# Substitutions in a nanobody against a GIY-YIG nuclease family protein

The target was a GIY-YIG nuclease family protein from *Bradyrhizobium barranii*, and the binder was a 122-residue nanobody. All structures and changes in binding were computed, not measured.

Target sequence: MSADWSRRFLPPVREHRQLYVIQDPGSGFLKIGKAFDPEGRLSQFQTGTPHQLTIVHTHCCEDDAEAPALEPMVHRILAEHRVRGEWFNVTLDQAKAAIAQARAQLFR

Starting nanobody: QVQLVESGGGVVQAGGSLRLSCAASGSSFNIYAMAWYRQAPGNVRRLVAAIGVVRGRINYEDSVRGRFTISRDNAENTVSLQMNSLKPEDTAIYYCNVEVDDDELDRSYDSWGQGTQVTVSS

A model of the two together, with the target as the first chain:
């Protein structure tokens, strides 16, 4: 297998808003939101806590309309676990499952 | 609440230039991304260009890359779109969009301008 084969499968450059999952290690809670620049959003949230926040997941959307549609659906699916605002007391697997469920509903 | 005021649209001949401007105002908000969208008759609103506030990340839709330039002025909460080498296909209503936190730092939303018409005649 040539060295160039792996280069052909590099992920595409993202052009539109993404759905992100941020973990606060201090509380263990996950923040689920959307942004054009999730790393920029992380920097803004970081100013409010001494704990190092991390992006633990991003959902690669197919177009710019997907994240705005998915975000409220995911928040509704996880509503029983809402702590405050866009923060939820769920595991990463639960967040991913909610994203998958919302996406299946959106593309039905 | 944030208010957006767009300006700079109009009618121009193909090959010409226009500069759109959008000023954000209001109280108790943080803008973390700004963008221009456009909507041609009978079509959905589509992204033209976006700029992130914190890291300055910029992206352009392929058909405008090299012809349009998005820029922002941090001091004025203003985003601009310089549109050069305009084509009839660029004819649309152009909308300013911002990604905004309200006073609750855990929630965000989009805010949209009223739109400004750009018409490119051949």
């Amino acid at each position: 297998m040539s060295a160039d084969w792996s280069r052909r499968f590099l992920p595409p450059v993202r052009e539109h808003r993404q759905l992100y999952v941020i973990q606060d290690p201090g509380s263990g809670f996950l923040k689920i939101g959307k942004a054009f620049d999730p790393e920029g959003r992380l920097s803004q949230f970081q100013t409010g806590t001494p704990h190092q926040l991390t992006i633990v997941h991003t959902h690669c959307c197919e177009d710019d309309a997907e994240a705005p549609a998915l975000e409220p659906m995911v928040h509704r699916i996880l509503a029983e676990h809402r702590v405050r605002g866009e923060w939820f007391n769920v595991t990463l697997d639960q967040a991913k499952a909610a994203i998958a469920q919302a996406r299946a509903q959106l593309f039905r | 609440q944030v208010q957006l005021v767009e300006s700079g649209g109009g009618v121009v001949q193909a090959g010409g230039s226009l500069r759109l401007s959008c000023a954000a105002s209001g109280s108790s908000f943080n803008i973390y991304a700004m963008a221009w969208y456009r909507q041609a008759p009978g079509n959905v609103r589509r992204l033209v260009a976006a700029i992130g506030v914190v890291r300055g990340r910029i992206n352009y839709e392929d058909s405008v890359r090299g012809r349009f330039t998005i820029s922002r002025d941090n001091a004025e909460n203003t985003v601009s779109l310089q549109m050069n080498s305009l084509k009839p296909e660029d004819t649309a209503i152009y909308y300013c969009n911002v990604e905004v936190d309200d006073d609750e730092l855990d929630r965000s939303y989009d805010s949209w301008g009223q739109g400004t018409q750009v018409t490119v005649s051949s």

Numbering ran sequentially along each chain, without an antibody scheme. In the starting model, the binder's A33 (CDR1) and A50, R57 and N59 (CDR2) gathered around target F36, while its Y32 (CDR1) lay against target A35 and R41. In CDR3, D101, D106 and D110 formed salt bridges with target R41, K31 and R17, respectively. Each mutant was built on and compared with the best design so far, called the reference.

## Mutant 1

Where D101→P and L105→Y were made in CDR3, predicted affinity fell sharply. D101 had paired with target R41, while L105 had no stable contact. Proline removes the charge and constrains the backbone, but no reliable pose emerged to show which substitution mattered.

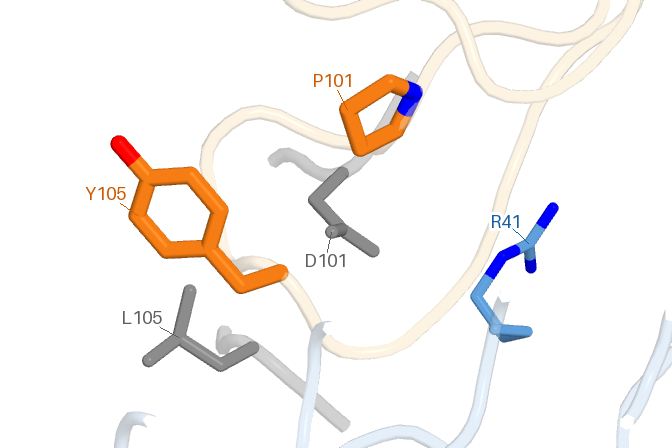
D101→P and L105→Y with target R41, showing old side chains in gray, new ones in orange and target residues in blue. The close-ups each come from a single predicted structure, whose polar contacts are dashed; a bond that most other predictions lack is treated as absent in the text.

## Mutant 2

For D101→Y with S108→Y, predicted binding was far lower. The binder gave up the charge that paired with target R41 and added bulk at 108, whose backbone had hydrogen-bonded to target E86. The pose was too uncertain to blame either tyrosine.

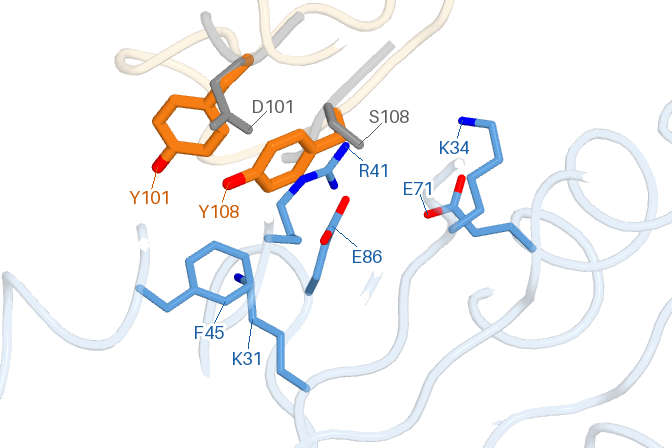
D101→Y and S108→Y with target K31, R41, F45 and E86.

## Mutant 3

Introduced into CDR2, A50→P and G52→L left modelled affinity about the same. Proline kept alanine's contact with target F36, and leucine rested against target V13 and F36, where glycine had only grazed F36. The binder's N59 left that ring, perhaps offsetting the gain. Neither substitution was kept.

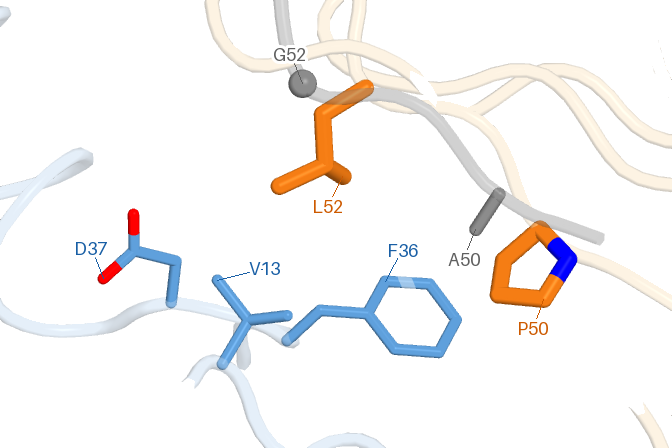
A50→P and G52→L with target V13, F36 and D37.

## Mutant 4

Bearing R57→K, D103→F and D106→E, the binder was predicted to bind more strongly. K57 kept arginine's hydrogen bond to the target F36 backbone, lost the one to R14 and added contact with target D37. E106 lay against target R84 instead of pairing with K31, and neither residue at 103 made a lasting contact. These changes did not clearly explain the gain. All three substitutions entered the reference.

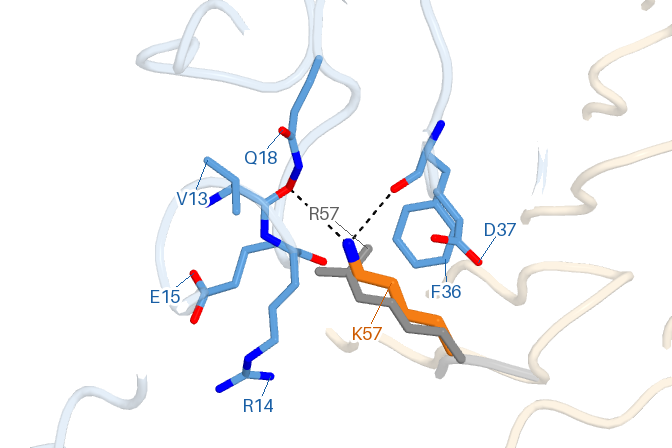
R57→K with target R14, F36 and D37.

## Mutant 5

Where G52→L and E106→D were made, predicted affinity slipped. L52 reached target V13 and F36, and D106 added a salt bridge to target R84. However, the binder's A33 left target F36 and its Y37 lost a hydrogen bond to target D64, losses that may have outweighed the additions. The reference stood.

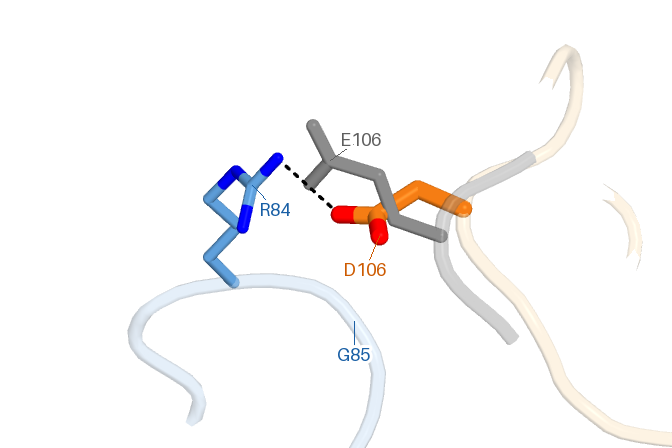
E106→D with target R84 and G85.

## Mutant 6

For Y32→Q with D101→Y, predicted binding was higher. The pose shifted. Where Y32 had only leaned on target A35 and R41, Q32 hydrogen-bonded to R41 and Q44. Y101 traded aspartate's salt bridge for contact with target R41, F45 and E86, including a hydrogen bond to E86.

The binder's E99 took over the pairing with R41, and its F103 settled against target Q44 and F45. The pair plausibly added aromatic packing while leaving the arginine's charge satisfied. Both substitutions were carried forward.

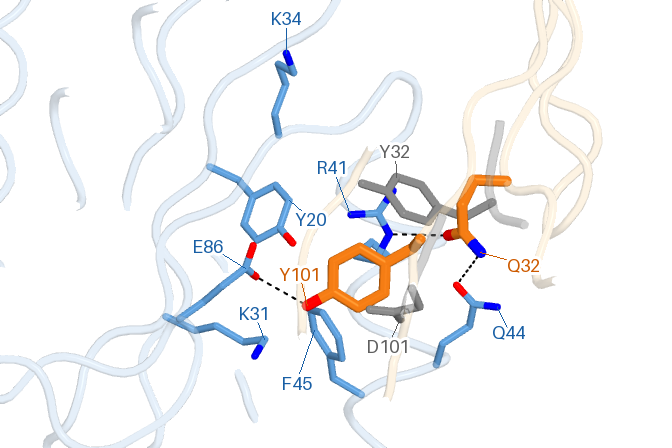
Y32→Q and D101→Y with target R41, Q44, F45 and E86.

## Mutant 7

Introduced together, I51→H, Y101→D and F103→H severely compromised modelled affinity. Position 51 in CDR2 only brushed target F36 either way. D101 regained its salt bridge to target R41, but neither it nor H103 held target F45. Uncovering that hydrophobic ring may have contributed, and the mutant was dropped.

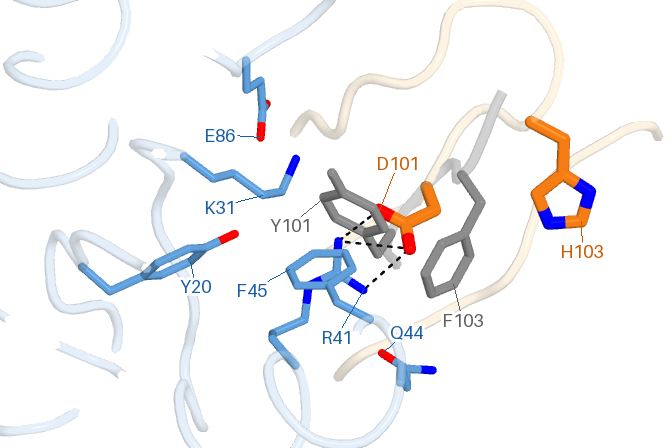
Y101→D and F103→H with target R41, Q44, F45 and E86.

## Mutant 8

Bearing R55→S, E99→D and F103→M, the binder was predicted to bind much less strongly. In CDR2, S55 reduced a salt bridge with target D37 to a hydrogen bond and lost contact with E39 and G40. D99 still paired with target R41 but no longer reached R17, A35 or the F36 backbone, suggesting that glutamate's length mattered. M103 touched target Q44 but not F45. All three were discarded.

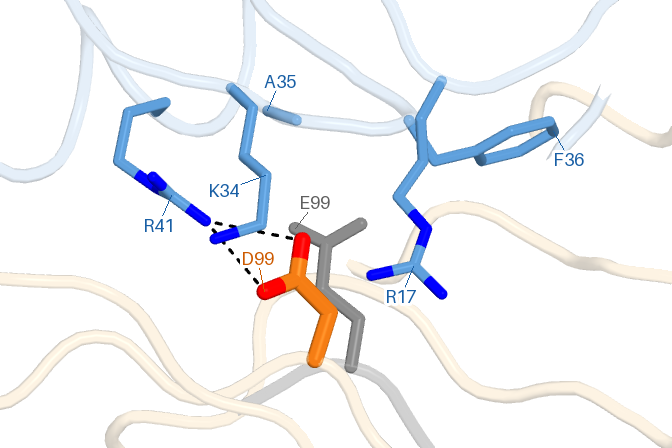
E99→D with target R17, A35, F36 and R41.

## Mutant 9

Where G52→S and F103→P were made, predicted affinity declined. S52 met target F36 and hydrogen-bonded to D37, but P103 lost phenylalanine's hold on target Q44 and F45. The binder's Y101 also parted from target E86. Proline may have distorted CDR3, though its effect was not isolated. The reference was unchanged.

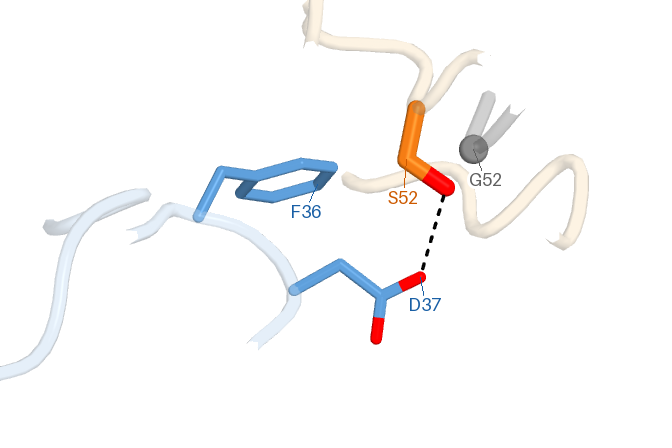
G52→S with target F36 and D37.

## Mutant 10

For Q32→N with Y101→E, predicted binding was much lower. The shorter N32 still touched target R41 but lost the hydrogen bonds to R41 and Q44. E101 formed salt bridges with target K31 and R41, yet sat close to the like-charged E86, while the binder's E99 lost R41. The new charge pairs apparently did not cover these costs, and neither substitution was retained.

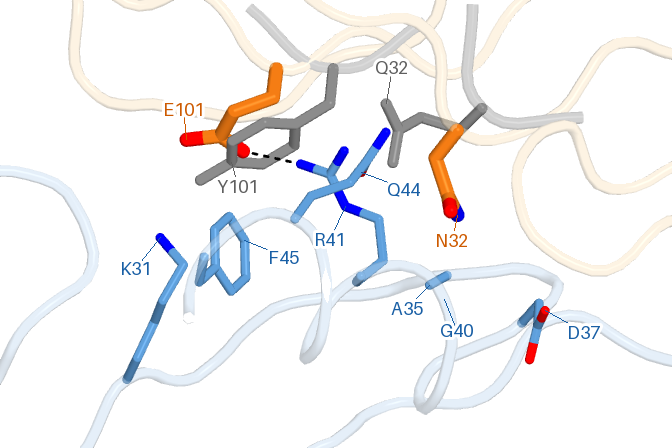
Q32→N and Y101→E with target K31, R41, Q44 and F45.

## Mutant 11

Introduced into the binder, I51→D and Y101→F greatly reduced modelled affinity. The pose moved, and neither new residue kept a stable target contact. Phenylalanine lacks the hydroxyl with which tyrosine could bond to target E86, but a charge at the normally inward-facing position 51 could also have unsettled CDR2. The pair was set aside.

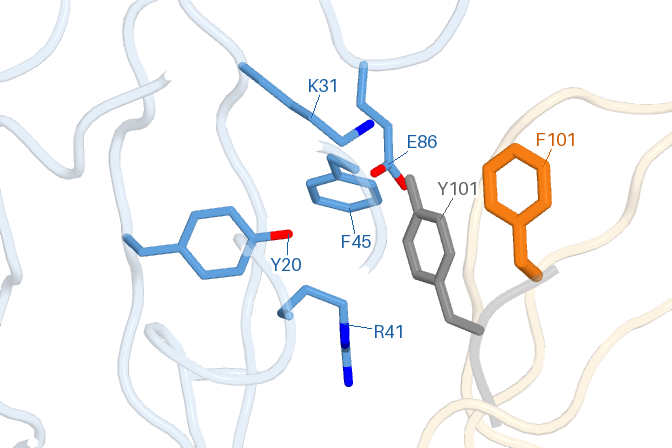
Y101→F with target R41, F45 and E86.

## Mutant 12

Bearing A50→R and Y101→D, the binder was predicted to bind far less strongly. R50 still touched target F36 and paired with D64, but pressed against the positively charged R17. D101 kept only a salt bridge to target R41. In the shifted pose, the binder's A33 and E99 both lost F36, suggesting crowding there. The reference stayed.

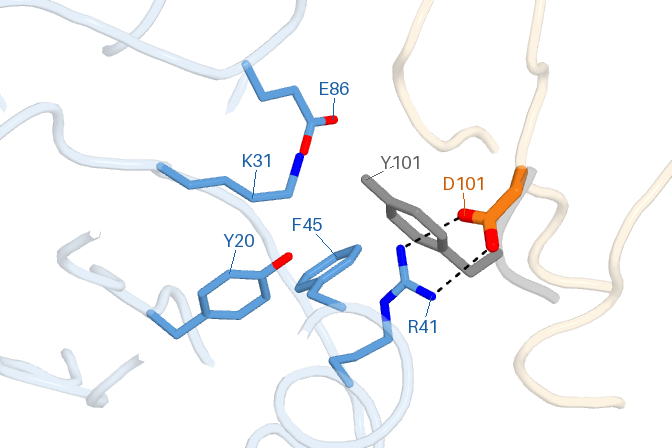
Y101→D with target R41, F45 and E86.

## Mutant 13

Where F103→D and E106→D were made, predicted affinity was roughly preserved. D103 lost contact with target Q44 and F45. D106 gave up target R84 but kept the K31 salt bridge and the hydrogen bond to the E86 backbone. The binder's Y101 switched its hydrogen bond from target E86 to K31. Evidently the ring at 103 was dispensable in this combination, but neither substitution was adopted.

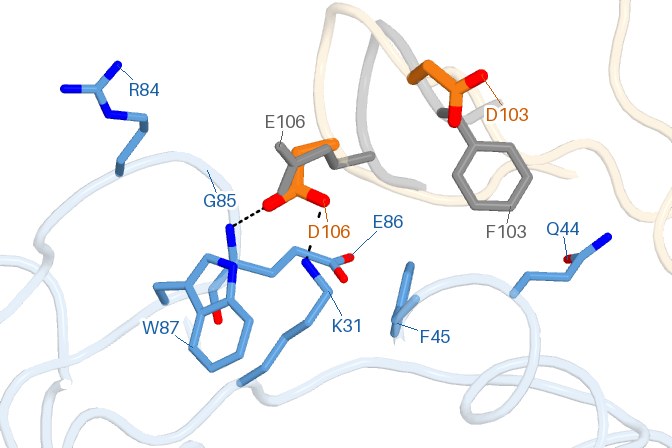
F103→D and E106→D with target K31, Q44, F45, R84 and E86.

## Mutant 14

For F103→R with D110→N, predicted binding was lower. R103 found no lasting partner in place of target Q44 and F45, and neutral N110 only skimmed target R17, where aspartate had formed a salt bridge. Since the previous mutant tolerated losing F103, the missing charge was a plausible cause. Neither substitution was kept.

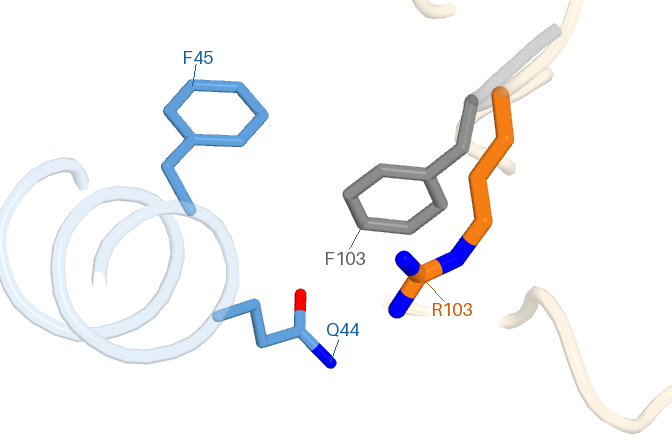
F103→R with target Q44 and F45.

## Mutant 15

Introduced into CDR3, Y101→G and D110→K caused a steep loss of modelled affinity. Glycine removed the ring that had met target R41, F45 and E86, and lysine reversed the charge facing target R17. Both could have hurt, but the rejected mutant had no dependable pose to inspect.

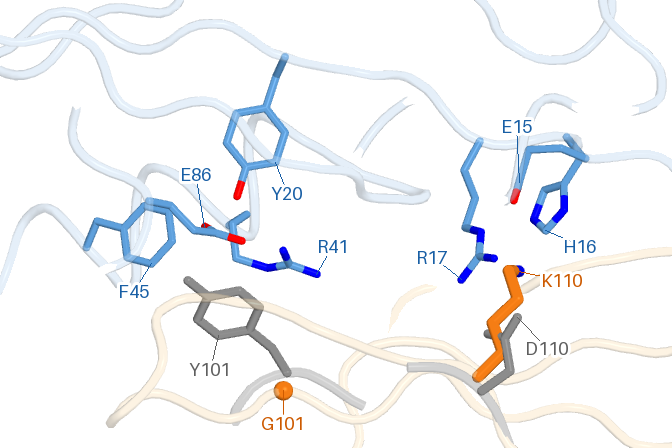
Y101→G and D110→K, laid onto the reference pose, with target R17, R41, F45 and E86.

## Mutant 16

Bearing S108→K and D110→Q, the binder was predicted to bind much more weakly. S108 had lightly touched target K34 and E71, and D110 had paired with target R17. Adding positive charge and removing negative charge near these basic residues may have been unfavorable, though the pose was unresolved. The reference held.

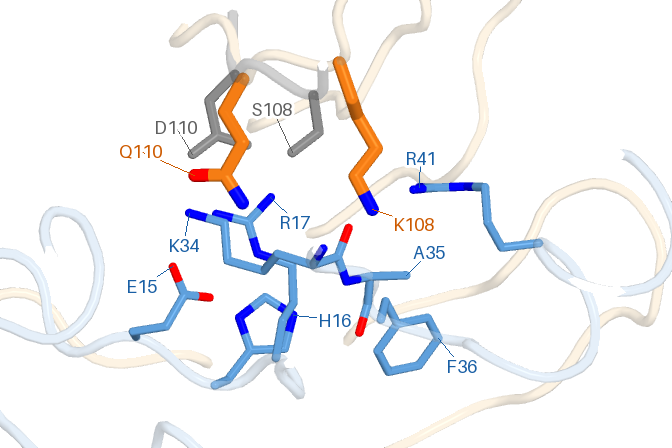
S108→K and D110→Q, laid onto the reference pose, with target R17 and K34.

## Mutant 17

Where G52→L and E106→D were made on this reference, predicted affinity climbed. L52 nestled against target F36 and D37, which the binder's K57 released. D106 lost target R84 but kept K31 and the E86 backbone, despite lying near E86's negative charge. The pose shifted, and the binder framework gained salt bridges from R45 to target D64 and from R46 to target E15.

The same pair had lowered predicted binding in mutant 5, so its benefit appeared to depend on Q32 and Y101 being present. Both substitutions were kept.

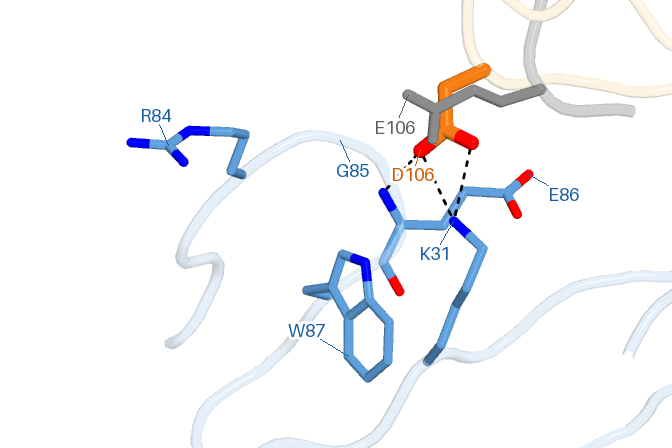
E106→D with target K31, R84 and E86.

## The final design

Mutant 17 was the best design, with a confidently modelled interface and predicted binding far above the start. It carried Y32→Q, G52→L, R57→K, D101→Y and D103→F, with position 106 back to aspartate.

Final nanobody: QVQLVESGGGVVQAGGSLRLSCAASGSSFNIQAMAWYRQAPGNVRRLVAAILVVRGKINYEDSVRGRFTISRDNAENTVSLQMNSLKPEDTAIYYCNVEVYDFELDRSYDSWGQGTQVTVSS

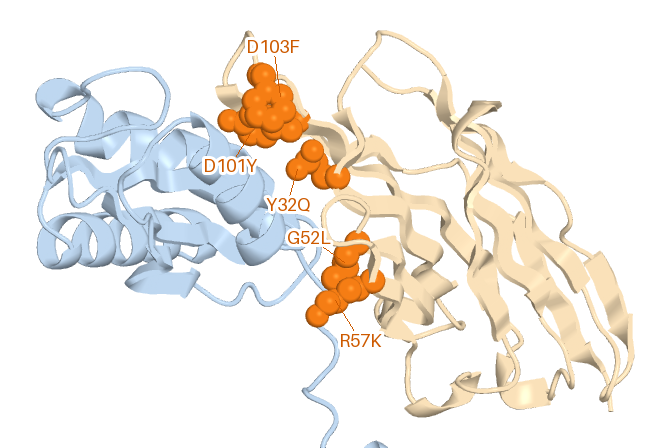
The final complex, with the target in pale blue, the binder in pale orange and side chains that differ from the start as orange spheres.

## What the predictions favored

Substitutions were always tested in combination, so preferences at single positions remained inferences. Around target F36, the predictions favored nonpolar contact from the binder's A33, L47 and A50, joined by L52 in a suitable pose. At target R41, Q44 and F45, they favored a long amide at binder position 32 together with tyrosine at 101. F103 added packing there but was not essential.

The charged surface called for complementary partners: the binder's long E99 spanning target R17 and R41, D110 at target R17, an acid at 106 near target K31, and R55 at target D37 and E39.

The changes to avoid were those seen only in mutants with weaker predicted binding: shortening Q32, R55 or E99, replacing Y101 once it was paired with Q32, removing the charge at 110, and placing arginine at 50, polar residues at 51, bulk at 108 or proline at 101 or 103.